The binder, a nanobody, covered a patch of pyridoxal 5'-phosphate synthase from Rhabditida formed by several strands and their neighbouring loops. The surface was rich in aromatic side chains and also carried lysine and arginine.

Target sequence: MGDLIIPPPGEPLDIKGSNNKPSSRMVLLKKYDPNGFAFYTNYTSRKGRELSENPNAAMLFYWPAVSRQVRIEGIVQKLSQEDADEYWVSRPLGSRIGSKSSHQSTEIPHRSVLEDETRRLEELAKKEGPDAITRPECWGGFILRPKYFEFWQGQPSRLHDRIVYEQTPEATVWKKKRLSP

Starting nanobody: EVQLVESGGGLVRAGGSLRLSCAASLRRADIPILRAGWFRQDPGKEREFVAAIFPFFGVTSYPDSVKGRFTISKDNARNAVYLQMNNLKPEDTAVYYCAVDVGVDDSGKAYDYWGQGTQVTVSS

The predicted pose of the binder on its target:
Amino acid sequence: MGDLIIPPPGEPLDIKGSNNKPSSRMVLLKKYDPNGFAFYTNYTSRKGRELSENPNAAMLFYWPAVSRQVRIEGIVQKLSQEDADEYWVSRPLGSRIGSKSSHQSTEIPHRSVLEDETRRLEELAKKEGPDAITRPECWGGFILRPKYFEFWQGQPSRLHDRIVYEQTPEATVWKKKRLSP
Amino acid sequence: EVQLVESGGGLVRAGGSLRLSCAASLRRADIPILRAGWFRQDPGKEREFVAAIFPFFGVTSYPDSVKGRFTISKDNARNAVYLQMNNLKPEDTAVYYCAVDVGVDDSGKAYDYWGQGTQVTVSS
């Protein structure tokens, strides 16, 4: 199955928090599909807590080589535990151990706490196999369901129009607008 | 400028399938397609939205009347957009048009460029 010639999207650069205040975190975008953009994190992290308080979020993709930017806004929903389990088992063992041993947005008293837990989990995986490293209940996925796209193309000395698509209340039609730079 | 040529229409019995193609001829290879879509029209009626895709990320949308039966897709190597139509019904009979946005014209139209259409006829 071929695609139109478009550069691959970059890593997600920004997820906006509540009240339109900036809150930037790097997330790995793992899945594109007709229903939205999936990503995975610790629910108790700052990002997870902010999304629980305000599910409105934005993603920004930027391709410097072609001076192209796409902003996506939408509503975030938690993915099911089944989806989170499926993704967890697809991750490399080291990534699972790292995620399980760490406390995102949680202060730890010493580095040795993290190192000791990592060693414990490595030993557990050696003894009982990689499946013994189970997904923490607080770790899972979200999906951003897009309601707004903004395309910006800044090349070469031409008008840099912003082309916006907004989803209508029927949710099946996207209304086009052109905004000034 | 972009020229669009649809193909793949024809006569098919109810329950059958057709795959429509829309080949895009781009005068400037550096102009990306922001959105592509399929519409259909009976004589004397307004065009009806059938499917859209944002090729950048593969996000698609469909009205309830075709959801689950029709699938829009893209082919970057051929610079083409497709509409796979399954379980066709007589009410799907229409002229089908492809359309694209490239972000260069804002004359108040929903899409920048339109094809000339291809006839689909579904017999009982």

All structures, and all judgements of whether a mutation helped or harmed binding, came from computation rather than measurement. Numbering ran sequentially along each chain, not by an antibody scheme. Each trial was built on and compared with the reference, the best design up to that point.

Trial 1 changed aspartate 30 (CDR1) and aspartate 101 (CDR3) to alanine. Asp30 had only grazed target Arg68, whereas Asp101 hydrogen-bonded to target Tyr165 and formed a salt bridge with Lys176. In silico, the pair lowered affinity sharply, and no reliable pose emerged. Losing the Asp101 carboxylate was the likelier cause, although neither mutation was tested alone.

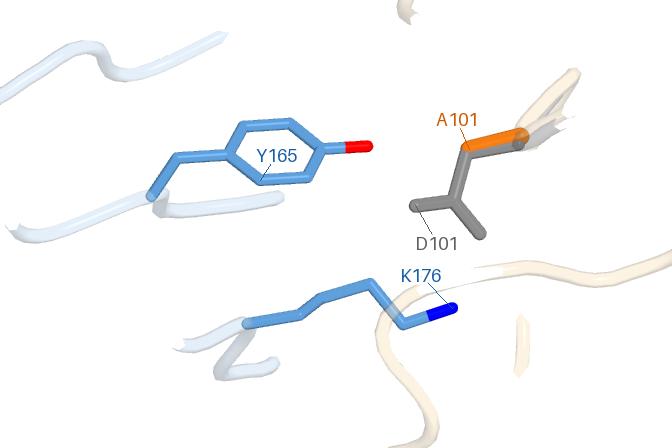
Aspartate 101 (gray) to alanine (orange), overlaid on the earlier pose, with target Tyr165 and Lys176 (blue). The close-ups each come from a single predicted structure, whose polar contacts are dashed; the text follows the consensus of the predictions, so the two can differ.

Trial 2 changed arginine 35 (CDR1) to lysine. The arginine had rested against target Tyr165 and hydrogen-bonded to the Trp174 backbone. Compared with the reference, lysine was predicted to reduce affinity, and the binder could not be placed with confidence. Lysine kept the charge but probably offered the aromatic ring a poorer surface than the flat guanidinium group had.

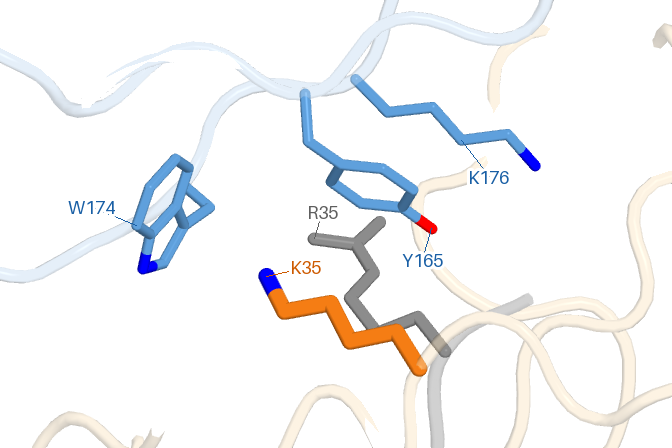
Arginine 35 to lysine, with target Tyr165, Trp174 and Lys176.

Trial 3 combined phenylalanine 54 to valine (CDR2) with lysine 109 to arginine (CDR3). Phe54 had sat among target Phe149, Phe151, Tyr165 and Trp174, while Lys109 only brushed Lys176. The modelled effect was to weaken binding greatly, leaving the pose uncertain. Valine was probably too small for this aromatic cluster, though Arg109 may have contributed.

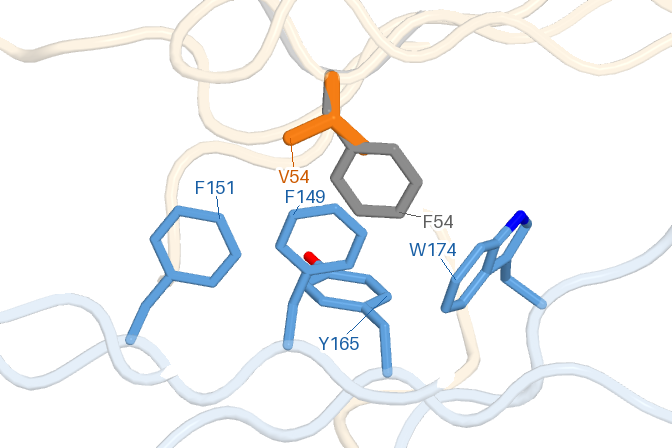
Phenylalanine 54 to valine, overlaid on the earlier pose, with target Phe149, Phe151, Tyr165 and Trp174.

Trial 4 changed isoleucine 33 (CDR1), which had no consistent target contact, to threonine. As a result, predicted affinity decreased, and no dependable pose was found. The contacts did not explain this, but the isoleucine may have supported the shape of its loop.

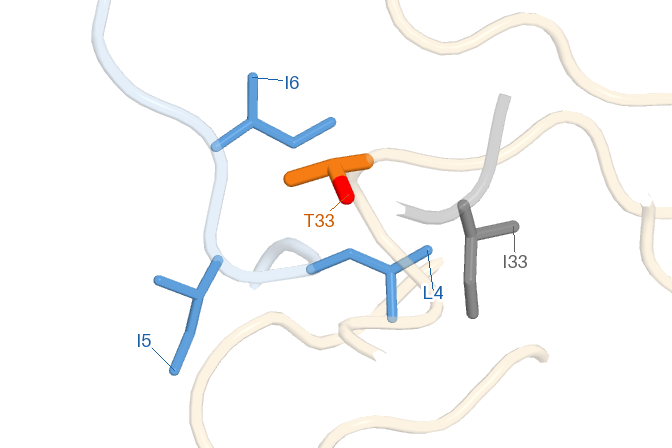
Isoleucine 33 to threonine, overlaid on the earlier pose, with target Leu4, Ile5 and Ile6.

Trial 5 changed phenylalanine 57 (CDR2) to tryptophan. Phe57 had occupied a hydrophobic pocket lined by target Tyr32, Phe37, Phe61, Val70 and Ile72. In silico, the mutation lowered affinity and left the binding mode unresolved. The larger indole presumably fitted the pocket less well.

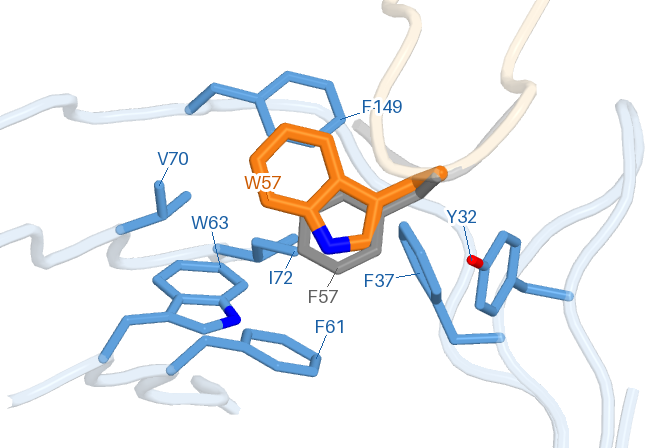
Phenylalanine 57 to tryptophan, with target Tyr32, Phe37, Phe61, Val70 and Ile72.

Trial 6 paired arginine 35 to aspartate with aspartate 106 to tyrosine (CDR3). Arg35 had contacted target Tyr165 and Trp174, and Asp106 had formed a salt bridge with target Arg178. The pair was predicted to reduce affinity relative to the reference, and gave no trustworthy pose. A short carboxylate beside aromatic rings, the removal of the salt bridge, or both could have been responsible.

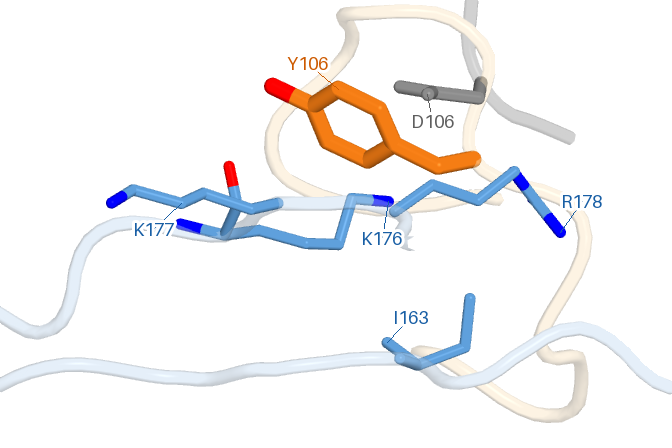
Aspartate 106 to tyrosine, overlaid on the earlier pose, with target Ile163, Lys176 and Arg178.

Trial 7 changed phenylalanine 57 to serine and serine 61 (CDR2) to leucine. Phe57 had filled the hydrophobic pocket, and Ser61 lightly touched target Thr172 and Trp174. Together the mutations weakened computed binding severely, and the complex could not be modelled reliably. Serine would have left the pocket largely empty, although the effect of Leu61 was not separated.

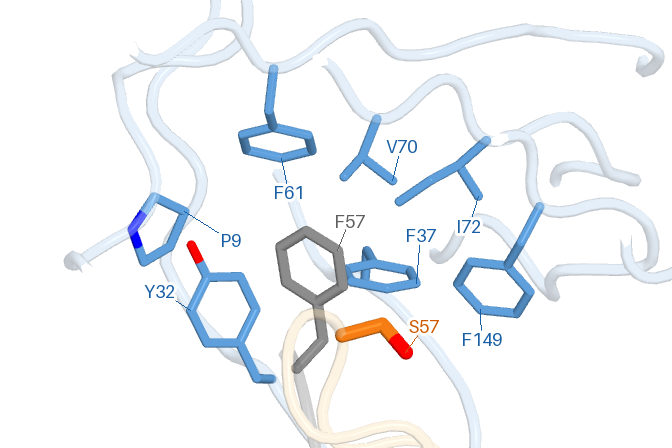
Phenylalanine 57 to serine, overlaid on the earlier pose, with target Tyr32, Phe37, Phe61, Val70 and Ile72.

Trial 8 changed phenylalanine 56 (CDR2), which had lain against target Trp63 and Arg68, to glutamate. Predicted affinity increased greatly as a result, and this design became the reference. Glu56 kept the Trp63 contact but formed no salt bridge with Arg68. The neighbouring binder residue Phe57 now reached target Trp63, Phe149 and Phe151 in place of Tyr32, so removing a bulky ring may have let the loop seat better.

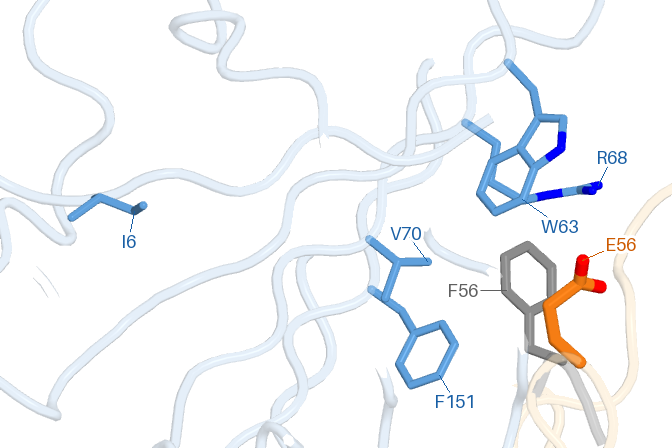
Phenylalanine 56 to glutamate, with target Trp63, Arg68 and Phe151.

Trial 9 changed phenylalanine 54, in the target's aromatic cluster, to tyrosine. In silico, this lowered affinity steeply, and no convincing pose remained. The added hydroxyl probably lacked either room or a hydrogen-bonding partner among the surrounding rings.

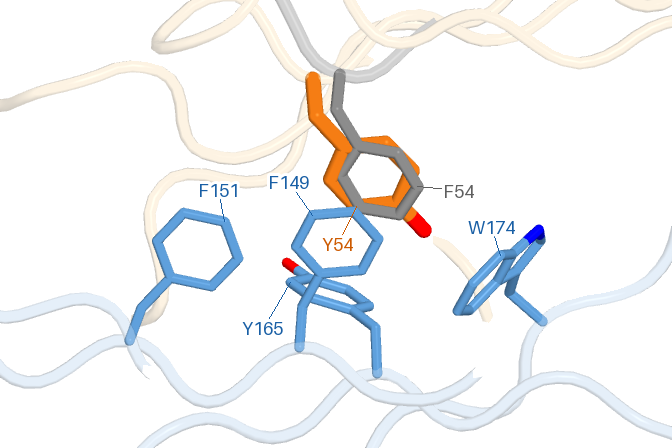
Phenylalanine 54 to tyrosine, with target Phe149, Phe151, Tyr165 and Trp174.

Trial 10 combined phenylalanine 57 to tyrosine with glycine 103 to phenylalanine (CDR3). Phe57 had occupied its pocket, and the Gly103 backbone hydrogen-bonded to target Arg178. Against the reference, the pair was predicted to reduce affinity greatly. Tyr57 kept only target Phe37, Val70 and Phe151, while Phe103 gave up the hydrogen bond and met target Phe151, Trp152, Gln153 and Ile163. Binder Glu56 and Ser61 also lost contacts, though Lys109 gained a backbone hydrogen bond. A hydroxyl in the nonpolar pocket was a plausible cause, but was not isolated.

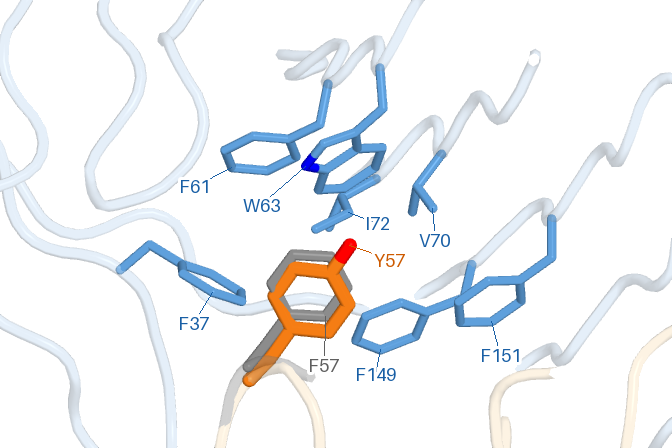
Phenylalanine 57 to tyrosine, with target Phe37, Phe61, Trp63, Val70 and Phe151.

Trial 11 changed arginine 35 to tyrosine and glutamate 56 to methionine. Arg35 had engaged target Tyr165 and Trp174, and Glu56 had touched Trp63. The pair left modelled binding about as it was, and the reference was kept. Tyr35 lay against both target rings, and Met56 against target Arg68 and Phe151. Unless opposing effects cancelled, position 56 did not require a negative charge.

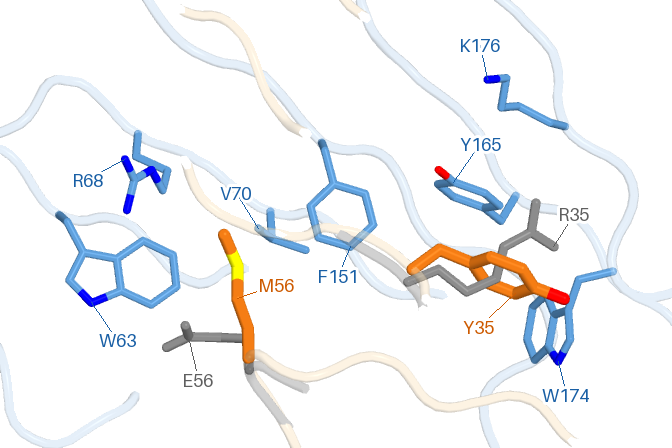
Arginine 35 to tyrosine and glutamate 56 to methionine, with target Trp63, Arg68, Phe151, Tyr165 and Trp174.

Trial 12 changed only arginine 35, beside target Tyr165 and Trp174, this time to phenylalanine. Predicted affinity held, and the mutation was not retained. Phe35 contacted both rings, binder Ser61 gained a hydrogen bond to target Trp174, and binder Pro32 left target Arg68. Nonpolar contact apparently made up for the arginine's hydrogen bond.

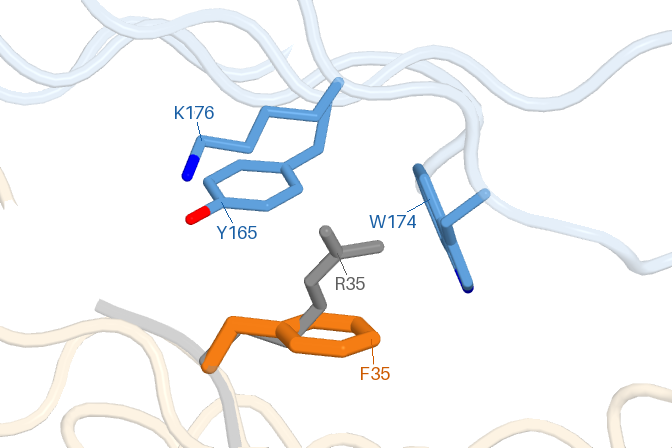
Arginine 35 to phenylalanine, with target Tyr165, Trp174 and Lys176.

Trial 13 changed valine 59 (CDR2), which had nestled against target Phe37, Pro146 and Phe149, to leucine. In silico, the mutation lowered affinity. Leu59 kept both phenylalanines but traded Pro146 for target Asn35 and Gly36, and binder Arg35 came close to the like-charged target Lys176. The longer side chain may have nudged the binder out of its preferred position.

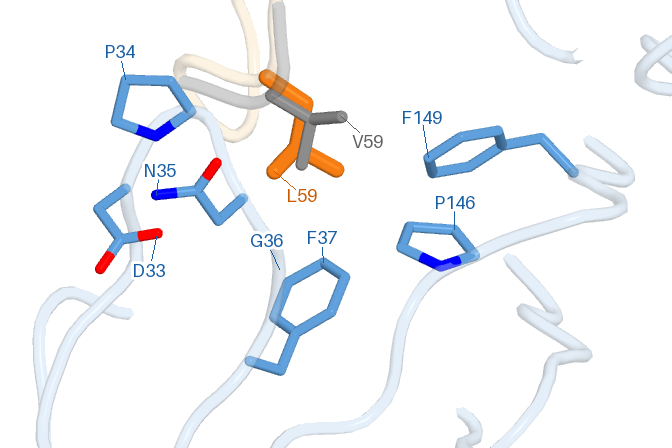
Valine 59 to leucine, with target Asn35, Gly36, Phe37, Pro146 and Phe149.

Trial 14 changed lysine 109, in marginal contact with target Lys176, to glutamine. This was predicted to preserve the affinity of the reference and was not carried forward. Gln109 remained peripheral, which probably explained the indifference, although binder Gly108 gained a backbone hydrogen bond with target Lys176.

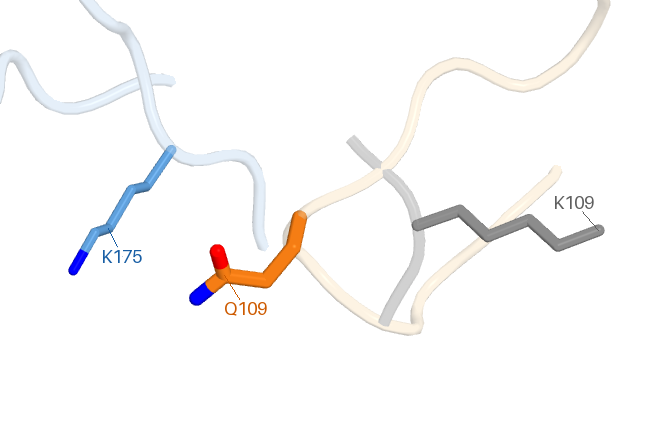
Lysine 109 to glutamine, with the earlier binder overlaid on the new pose, beside target Lys175.

Trial 15 combined proline 32 to arginine (CDR1) with arginine 35 to leucine. Pro32 had leaned on target Arg68, and Arg35 had contacted target Tyr165 and Trp174. The pair strengthened computed binding, and this design became the reference. Leu35 packed against both rings, while Arg32 stayed against target Arg68 despite their like charges. Binder Thr60 and Ser61 gained hydrogen bonds to the target's Pro34 backbone and Trp174, respectively, and Val59 reached target Gly36; binder Leu34, Glu56 and Phe57 lost some packing. A compact hydrophobe at position 35 may have let CDR2 settle, but neither mutation could be credited alone.

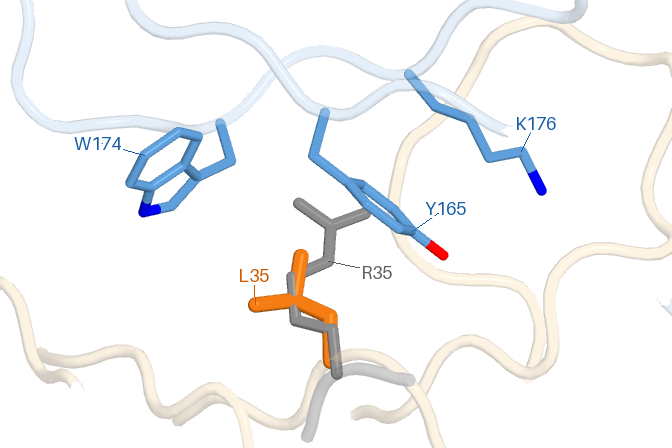
Arginine 35 to leucine, with target Tyr165, Trp174 and Lys176.

Trial 16 changed aspartate 105 (CDR3), whose backbone had hydrogen-bonded to target Arg178, to glutamate. Predicted affinity held steady, and the reference stood. Glu105 only skimmed Arg178, and binder Val59 lost target Gly36, suggesting that these contacts contributed little.

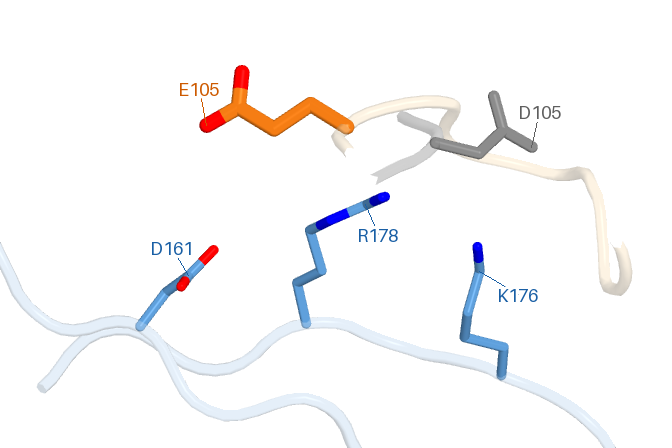
Aspartate 105 to glutamate, with target Asp161, Lys176 and Arg178.

Trial 17 paired glycine 103 to tyrosine with aspartate 105 to glutamate. Both original residues had made backbone hydrogen bonds to target Arg178. In silico, the pair left affinity essentially unaltered and was not adopted. The pose shifted, with Tyr103 touching target Gln153 and hydrogen-bonding to Asp161, and the Glu105 backbone bonding to target Arg158. Binder Leu34 and Ala110 reached target Ile163, but binder Asp112 lost its salt bridge with target Lys176. Gains and losses apparently balanced.

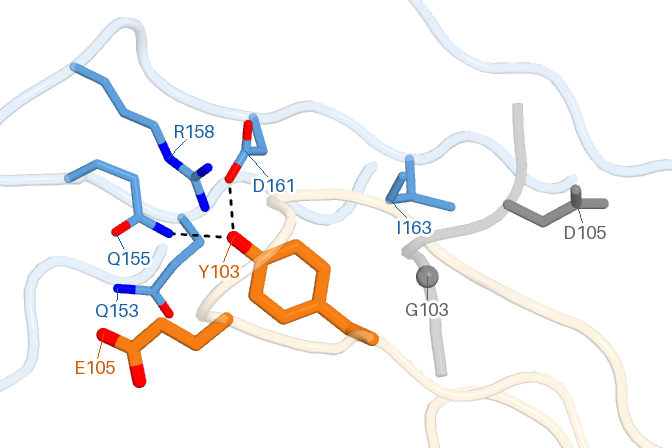
Glycine 103 to tyrosine and aspartate 105 to glutamate, with the earlier binder overlaid on the new pose, beside target Gln153, Arg158 and Asp161.

The best design overall came from trial 15 and carried proline 32 to arginine, arginine 35 to leucine and phenylalanine 56 to glutamate. It was predicted to bind far better than the starting nanobody, with moderate confidence in the modelled interface.

Final nanobody: EVQLVESGGGLVRAGGSLRLSCAASLRRADIRILLAGWFRQDPGKEREFVAAIFPEFGVTSYPDSVKGRFTISKDNARNAVYLQMNNLKPEDTAVYYCAVDVGVDDSGKAYDYWGQGTQVTVSS

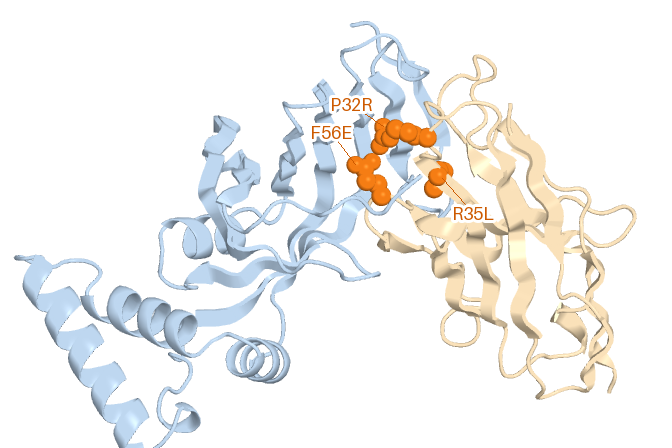
The final complex, with the target pale blue, the binder pale orange and the mutated side chains as orange spheres.

The predictions favored a closely fitted hydrophobic core built on CDR2: binder Phe54 among target Phe149, Phe151, Tyr165 and Trp174, Phe57 in the pocket around target Phe37, Phe61 and Val70, and the small Val59 against target Phe37 and Pro146. Beside this core they favored leucine at binder position 35, in combination with Arg32, and accepted aromatic rings there. At position 56 they preferred flexible glutamate to phenylalanine, and tolerated methionine alongside Tyr35. The best design also kept binder Asp101 and Asp112 paired with target Lys176, whereas positions 105 and 109 appeared permissive. The predictions argued against tyrosine at binder position 54, tryptophan at 57, leucine at 59, lysine at 35 and threonine at 33. Less certainly, because they were tested only in pairs, they also disfavored shrinking Phe54, making position 57 polar, placing aspartate at 35 and removing the Asp101 carboxylate.